Designing a minibinder for a Bacteroidota phosphatase-domain protein

The surface this binder covers consists of the edge of a β-strand, a neighboring helix and the loops around them. It belongs to a phosphotyrosine protein phosphatase I domain-containing protein from Bacteroidota. The starting binder, 68 residues long, lays its first strand along that edge.

Target sequence: MLNQIKDKIGNLMLKGKTASGRKRGVYNFENARTVGIIVNSDSQKTFEAVREFMKFIKSKNIEVFSIGYVESQEVLDSYSRQIGMDYFTKKECTRMGKPKIQKASEFSEKDFDIMIDLSLSSVVPLKYIATASRAKFKIGRFDEQSNFYDLMIDISKKPELDYFIEQIKHYLSLLKRN

Starting binder: MTIVIRFVDPDDVEVTFRRGGREEPVRVERRGDFKVFSPVNDPRRMVGIPPRNTPRAKRRYREYLRSL

The predicted pose of the binder on its target:
Amino acid sequence: MLNQIKDKIGNLMLKGKTASGRKRGVYNFENARTVGIIVNSDSQKTFEAVREFMKFIKSKNIEVFSIGYVESQEVLDSYSRQIGMDYFTKKECTRMGKPKIQKASEFSEKDFDIMIDLSLSSVVPLKYIATASRAKFKIGRFDEQSNFYDLMIDISKKPELDYFIEQIKHYLSLLKRN
Amino acid sequence: MTIVIRFVDPDDVEVTFRRGGREEPVRVERRGDFKVFSPVNDPRRMVGIPPRNTPRAKRRYREYLRSL
Repeated sequence: MLNQIKDKIGNLMLKGKTASGRKRGVYNFENARTVGIIVNSDSQKTFEAVREFMKFIKSKNIEVFSIGYVESQEVLDSYSRQIGMDYFTKKECTRMGKPKIQKASEFSEKDFDIMIDLSLSSVVPLKYIATASRAKFKIGRFDEQSNFYDLMIDISKKPELDYFIEQIKHYLSLLKRN
Repeated sequence: MTIVIRFVDPDDVEVTFRRGGREEPVRVERRGDFKVFSPVNDPRRMVGIPPRNTPRAKRRYREYLRSL
């Protein structure tokens, strides 16, 4: 099952690089107009961290949207939903983990300048979304098997969401932009 | 092309570049307090890294960015 999913992800990544014709560029929070966030929403702490990160991004006059994977409806019901923060659950995915809801495909089809995948581990439903995304600049954690990001940051020494967010803010400020 | 930021140790950062899963040759140059990493075949994709991730190094880098 995992090998079939890895094969599907590999095929999607190849198609995304070849068939989509997505434009690529280097963006940071000084030149981006739209940002998409992908997250595994596994706790209230994660929800709050993403909300604060989105507030920071909005303070830069950037339009920001997030899509979160939530393991159960019970966890999702505990969140205070806000405009621009979409969620989906395991039940809204195929047995192989492919999201089967329109909000996931709409996220992937949106023309983000930056897509930020905040996943700290491999989460199959989120890989489908990240791979298919048309974003011009894709950010994720370093992973030997991933080849669809434009920027990867190694967080293996401190795999914590707040740390990852601070690393993203820091290294984006060091890139020579378009 | 993918920019990969790795940590060799807490205060040392290595930047590599990948295209189609393969590492690209990298040029490393010193520019004052910074190490500048760039692909040999696409030098416009440069990344400037302070040699230390300390408050002083971060302040100097921000001053450098303001001068650009």

Every structure and effect on binding here is a computed estimate, presumably reasonable but never measured. Each candidate carries one or more mutations in the binder and is compared with the current lead, initially the starting design.

1. Is I5→D positive, negative or null for affinity? I5, in the binder's first strand, rests against the target's L151, I153 and Y171, and its backbone hydrogen-bonds with M152 and D154. Negative, most likely, and by a wide margin. The prediction no longer finds a reliable placement for the binder. Aspartate probably puts a charge where hydrophobic neighbors cannot compensate for lost water, and it is also a poor strand former.

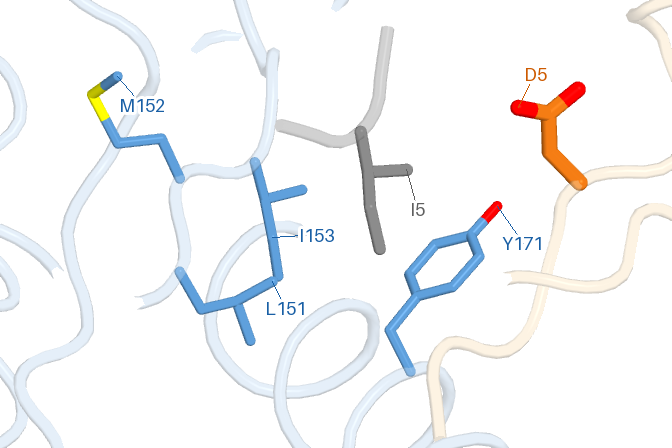
I5→D laid onto the earlier design's pose near the target's L151, M152, I153 and Y171, with the old side chain gray, the new one orange and target residues blue. Each close-up shows one of several predicted models, with close polar atoms joined by dashes; the description keeps to bonds found in a majority of the models.

2. Does F7→W weaken the interaction? F7, farther along the same strand, lies against the target's D154 and Y171. No, predicted binding is essentially unaffected. Tryptophan reaches the target's K157 and Y163 instead, hydrogen-bonding to the latter. The larger ring seems to exchange one set of contacts for another of similar value.

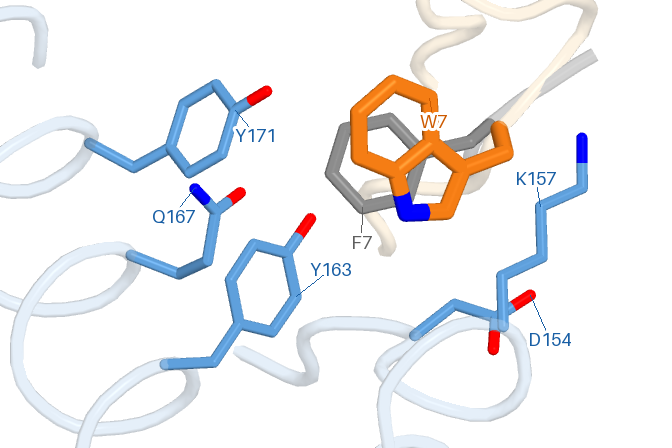
F7→W with the target's D154, K157, Y163, Q167 and Y171.

3. Would a P51→L variant bind better or worse than the current lead? P51 sits in a binder loop and has no consistent contact with the target. Better; predicted binding improves, and this candidate becomes the lead. Leucine makes no lasting contact either, but the binder's M46 gains a backbone hydrogen bond with the target's K176. Removing the rigid proline may let the preceding strand settle against the target.

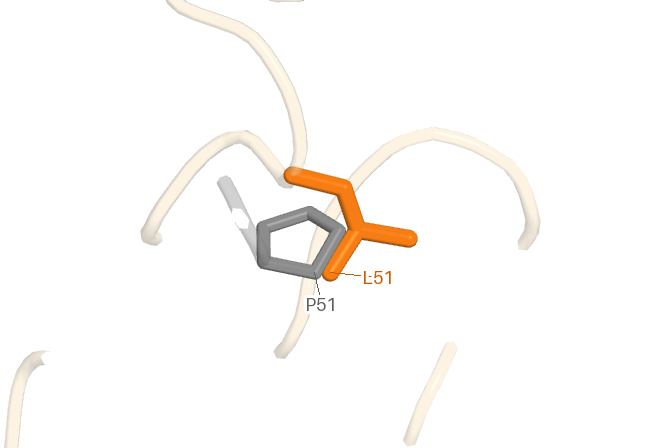
P51→L, with no target residue near enough to draw.

4. How does T2→Y rate for affinity: positive, negative or null? T2, at the start of the binder's first strand, hydrogen-bonds to the backbone of the target's Y149 and touches D150 and M152. Strongly negative, most likely. No dependable bound arrangement emerges. Threonine favors strands and holds its hydroxyl close to the main chain, whereas tyrosine probably cannot reproduce that short hydrogen bond and may crowd the site.

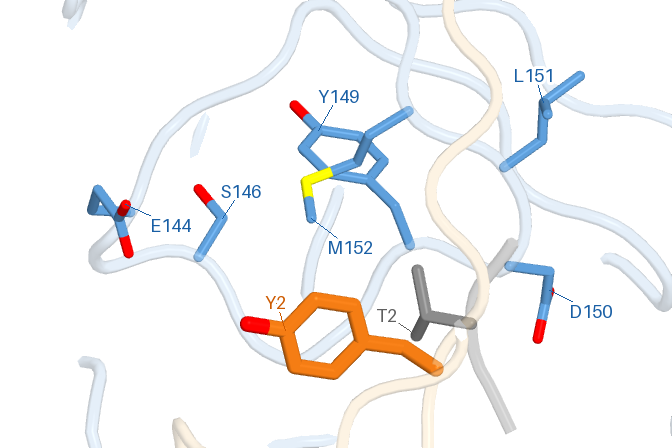
T2→Y laid onto the earlier design's pose, near the target's Y149, D150 and M152.

5. Does R62→I loosen the binder's hold? R62, in the binder's helix, has no regular partner on the target. No, the modelled interaction is about the same. Isoleucine just grazes the target's S173, to which the binder's K58 now hydrogen-bonds. Position 62 seems too peripheral for this exchange to matter.

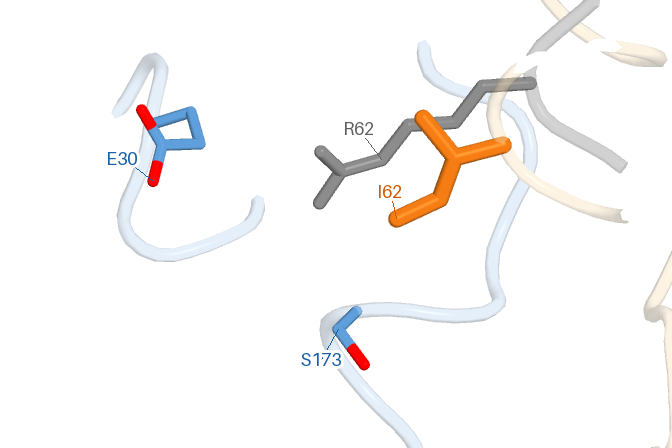
R62→I with the target's E30 and S173.

6. Suppose I order the F7→L variant: should it bind better or worse? In the current lead, F7 only brushes the target's D154, K157, Y163, Q167 and Y171. Neither, the prediction is about the same. The leucine's backbone hydrogen-bonds to the target's K157, and the binder's R6 gains a salt bridge with E144. Together with the tryptophan result, this suggests that an aromatic ring contributes little here.

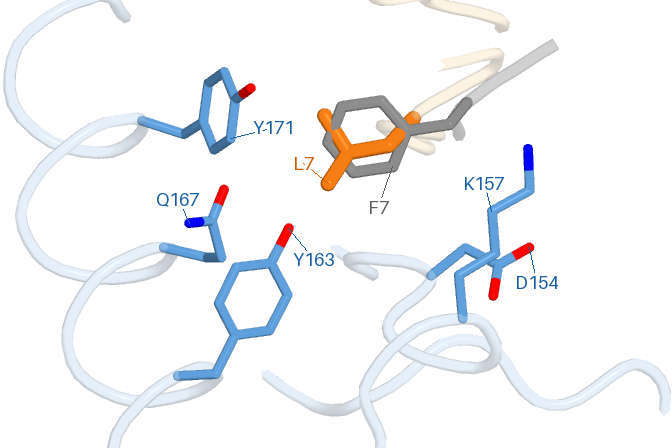
F7→L beside the target's D154, K157, Y163, Q167 and Y171.

7. Is I3→Y positive, negative or null for affinity? I3, in the first strand, pairs its backbone with the target's D150 and M152 and leans on L151. Null, most likely. Tyrosine keeps those contacts and extends to the target's V26, F137 and L175, while the binder's V47 picks up L174. There is evidently room for a ring, but the preserved backbone pairing may matter more than the extra packing.

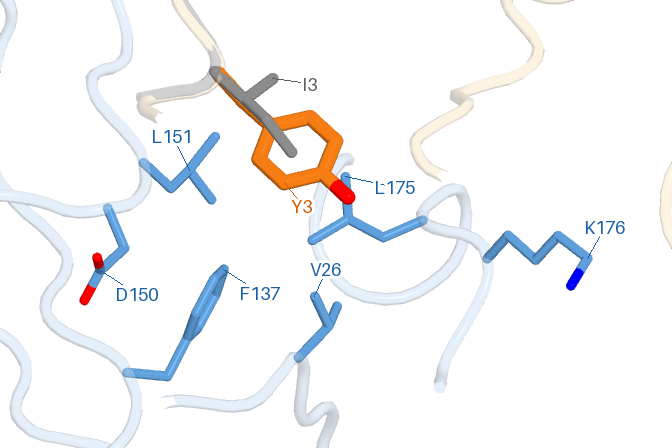
I3→Y among the target's V26, F137, D150, L151 and L175.

8. Does L65→E weaken the interaction? L65, late in the binder's helix, lies against the target's K176. Yes, it is predicted to weaken it. Glutamate still touches K176 but forms no salt bridge, and the binder's R18 loses contact with the target's F142. Lysine has a long hydrocarbon stem, which leucine probably covers better than an acid does.

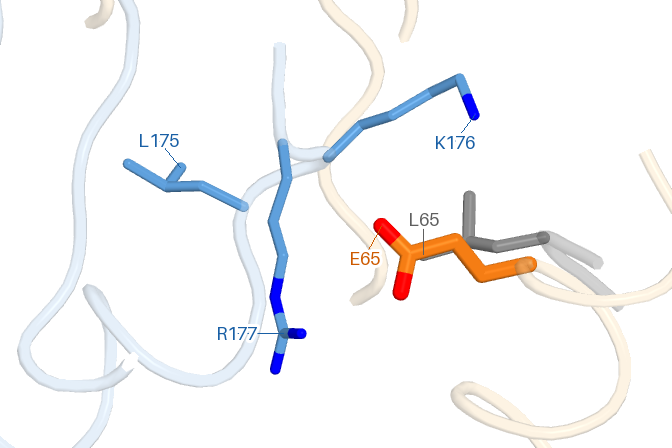
L65→E with the target's L175, K176 and R177.

9. Is an F7→P variant expected to bind better or worse than the current lead? F7 still has only glancing contacts with the target's D154, K157, Y163, Q167 and Y171. Better; modelled binding improves, and F7→P joins P51→L in the lead. Proline nestles against the target's D154 and Y171, although the binder's R6 loses its salt bridge to D154. Since tryptophan and leucine bring no benefit, the gain may come from proline's compact ring fixing the backbone in a suitable shape.

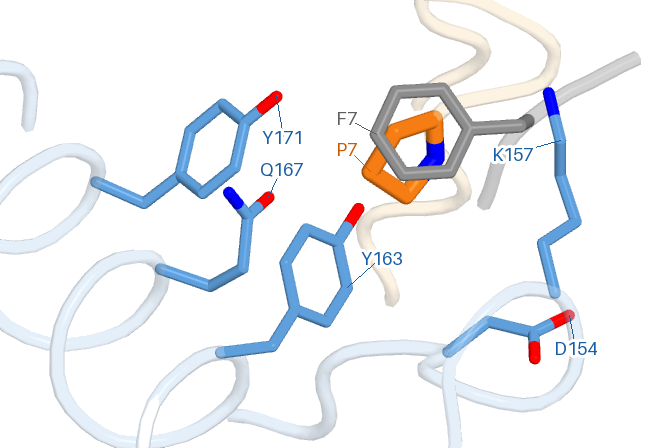
F7→P with the target's D154, K157, Y163, Q167 and Y171.

10. How does P7→Y + V47→M + N53→M rate for affinity: positive, negative or null? P7 touches the target's D154 and Y171, V47 in the binder's fifth strand meets L175, and the loop residue N53 skims H170. Negative, most likely. Y7 contacts the target's K157 and hydrogen-bonds to Q167 and Y171, M47 spreads over Y171, L174 and L175, and M53 rests on H170. The binder's T2 and I5 also gain packing, but its V8 loses a hydrogen bond to K157, V13 leaves Y171, and M46 stops packing against K176. Bulkier side chains may displace existing contacts, though no single mutation can be blamed.

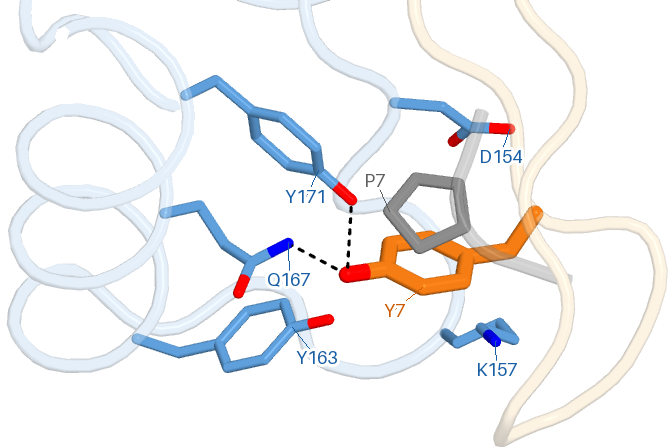
P7→Y near the target's D154, K157, Y163, Q167 and Y171.

11. Does E29→R weaken the interaction? E29, in the binder's third strand, makes no sustained contact with the target. Yes, predicted binding falls sharply. Arginine does not engage the target either, yet the binder shifts. Its M46, V47 and I49 lose their packing against the target's K176, L175 and Y171, while V4 gains M152 and R6 bridges to D154. The charge reversal may disturb the binder's own structure, but the contacts do not reveal why it moves.

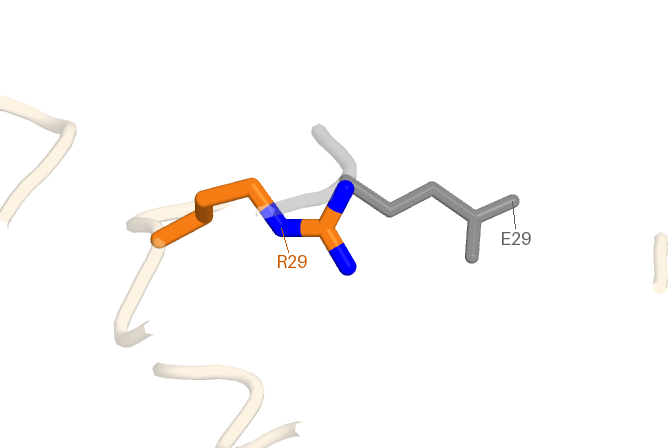
E29→R, with the old binder laid onto the new pose and no target residue close enough to show.

12. If I order I5→T + V47→I + K58→T, should I expect better or worse binding? I5 pairs with the target's strand and touches L151 and Y171, V47 meets L175, and K58 in the binder's helix hydrogen-bonds to S173 and lies on L174. Neither, the computed result is about the same. T5 keeps the backbone pairing and Y171 but loses L151, I47 adds L174, and T58 hardly reaches L174. The binder's V4 gains the target's M152, while P7 loses Y171 and V8 its bond to K157. Gains and losses may cancel. Threonine, uncharged and β-branched like isoleucine, seems tolerable at position 5 in this combination.

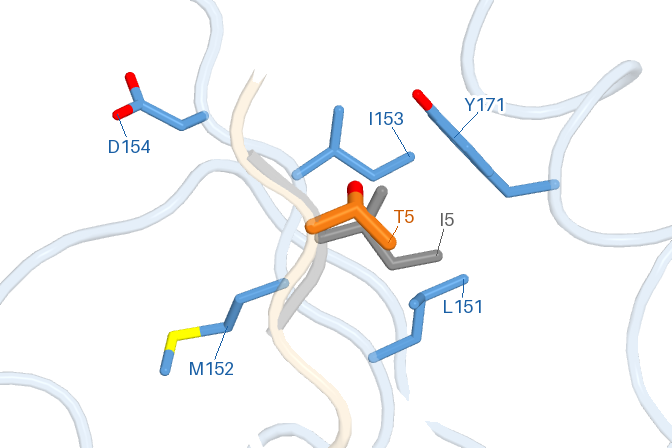
I5→T with the target's L151, M152, I153, D154 and Y171.

13. Is M1→F positive, negative or null for affinity? M1, at the binder's tip, lightly touches the target's R24 and D150. Negative, most likely. Phenylalanine makes the same faint contacts, and the binder's R18 gains a hydrogen bond to the backbone of the target's E144. These contacts do not explain the decline.

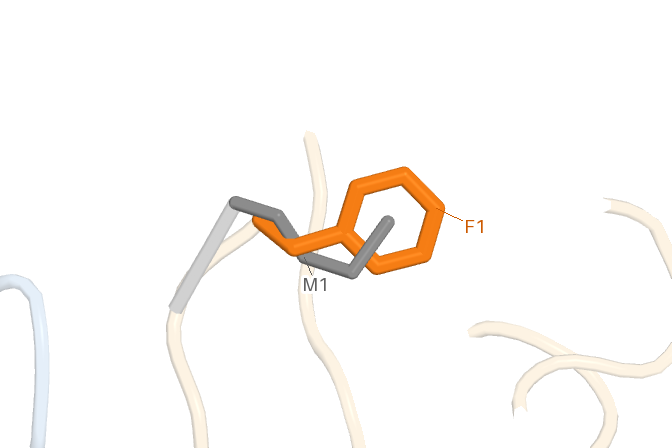
M1→F, with no target residue within drawing distance.

14. Does T16→R + P39→A + N53→D weaken the interaction? T16 and P39, in the binder's second and fourth strands, have no persistent target contacts, and N53 skims the target's H170. No, the interaction is predicted to tighten, and all three mutations enter the lead. R16 grazes the target's F142, A39 stays out of contact, and D53 remains at the fringe of H170. The binder's R6 leaves F142 and recovers its salt bridge with D154, and V47 gains L174. The benefit may be an indirect adjustment of fit, and it cannot be assigned to one mutation.

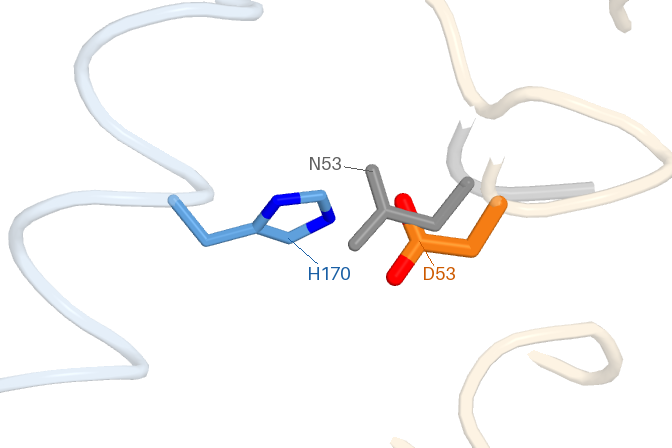
N53→D beside the target's H170.

15. Would a V4→I variant bind better or worse than the current lead? V4, in the first strand, rests on the target's F142. Neither, predicted binding is about the same. Isoleucine keeps F142 and also reaches the target's M152. It preserves valine's branched, hydrophobic character, and one more carbon apparently adds little.

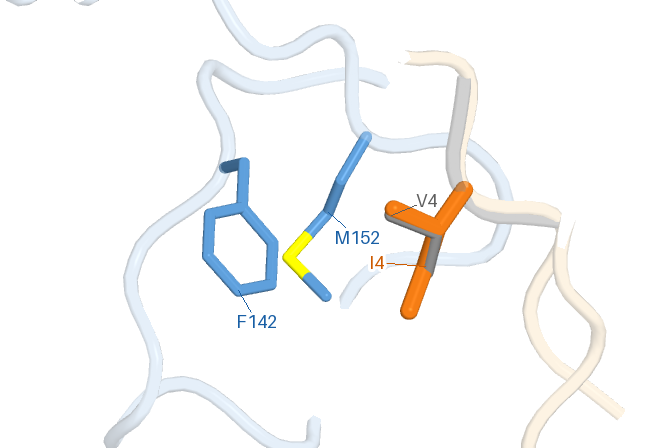
V4→I with the target's F142 and M152.

16. How does V4→F + V8→D + P50→L rate for affinity: positive, negative or null? V4 touches the target's F142, V8's backbone hydrogen-bonds to K157, and P50 in the binder's fifth strand lies on L174. Strongly negative, most likely. F4 adds the target's M152, D8 forms a salt bridge with K157, and L50 adds L175, but the binder moves. Its P7 gains packing, while R6 loses the salt bridge to D154, V13 leaves Y171, and M46 loses its backbone bond with K176. The new contacts probably come at the expense of the overall fit, though the responsible mutation is unknown.

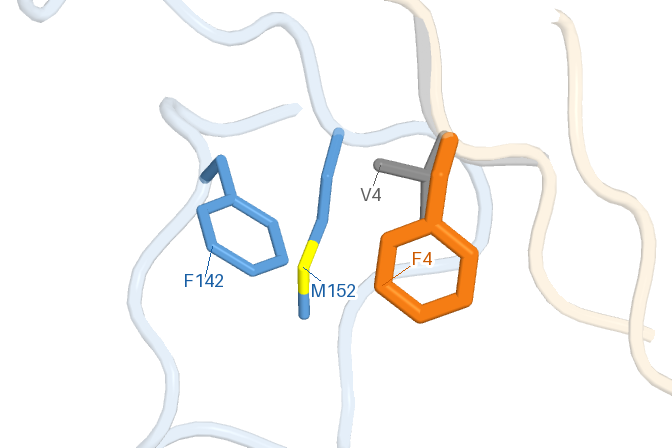
V4→F with the target's F142 and M152.

The best design overall is candidate 14, carrying F7→P + T16→R + P39→A + P51→L + N53→D. It is predicted to bind far better than the starting design, with a confidently modelled interface.

Final binder: MTIVIRPVDPDDVEVRFRRGGREEPVRVERRGDFKVFSAVNDPRRMVGIPLRDTPRAKRRYREYLRSL

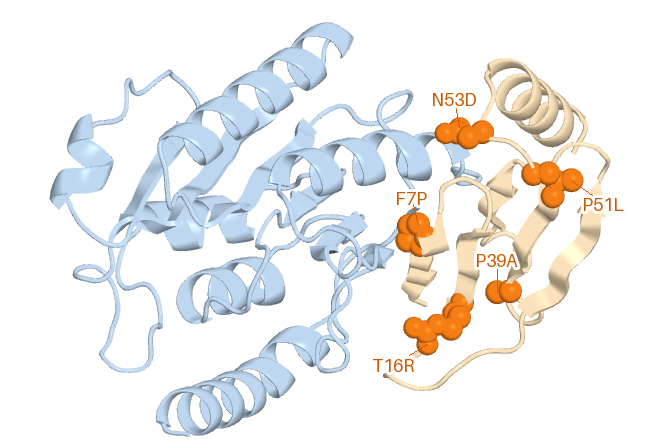
The whole final complex, with the target pale blue, the binder pale orange and side chains that differ from the start as orange spheres.

What does this target want from a binder? The predictions favor backbone pairing in two places: binder positions 3 and 5 with the target's D150, M152 and D154, and positions 46 and 48 with its K176 and L174. Along the first strand, they favor a small hydrogen-bonding threonine at 2, hydrophobic residues at 3 and 4, an uncharged, branched residue at 5 and proline at 7. The binder's R6 and R18 supply positive charges for the target's D154 and E144.

The target's Y171, L174 and L175 are covered by the binder's nonpolar I5, P7, V13, V47, I49 and P50, with K58 and Y61 adding packing and hydrogen bonds around S173 and L174. Leucine is favored over glutamate at 65, against the target's K176, and over proline at 51, which makes no steady contact.

The predictions argue against acids at binder positions 5 and 65, aromatic rings at 1 and 2, and arginine at 29. They also give little reward for enlarging side chains to add contacts, especially when the established pairing and packing are lost in exchange.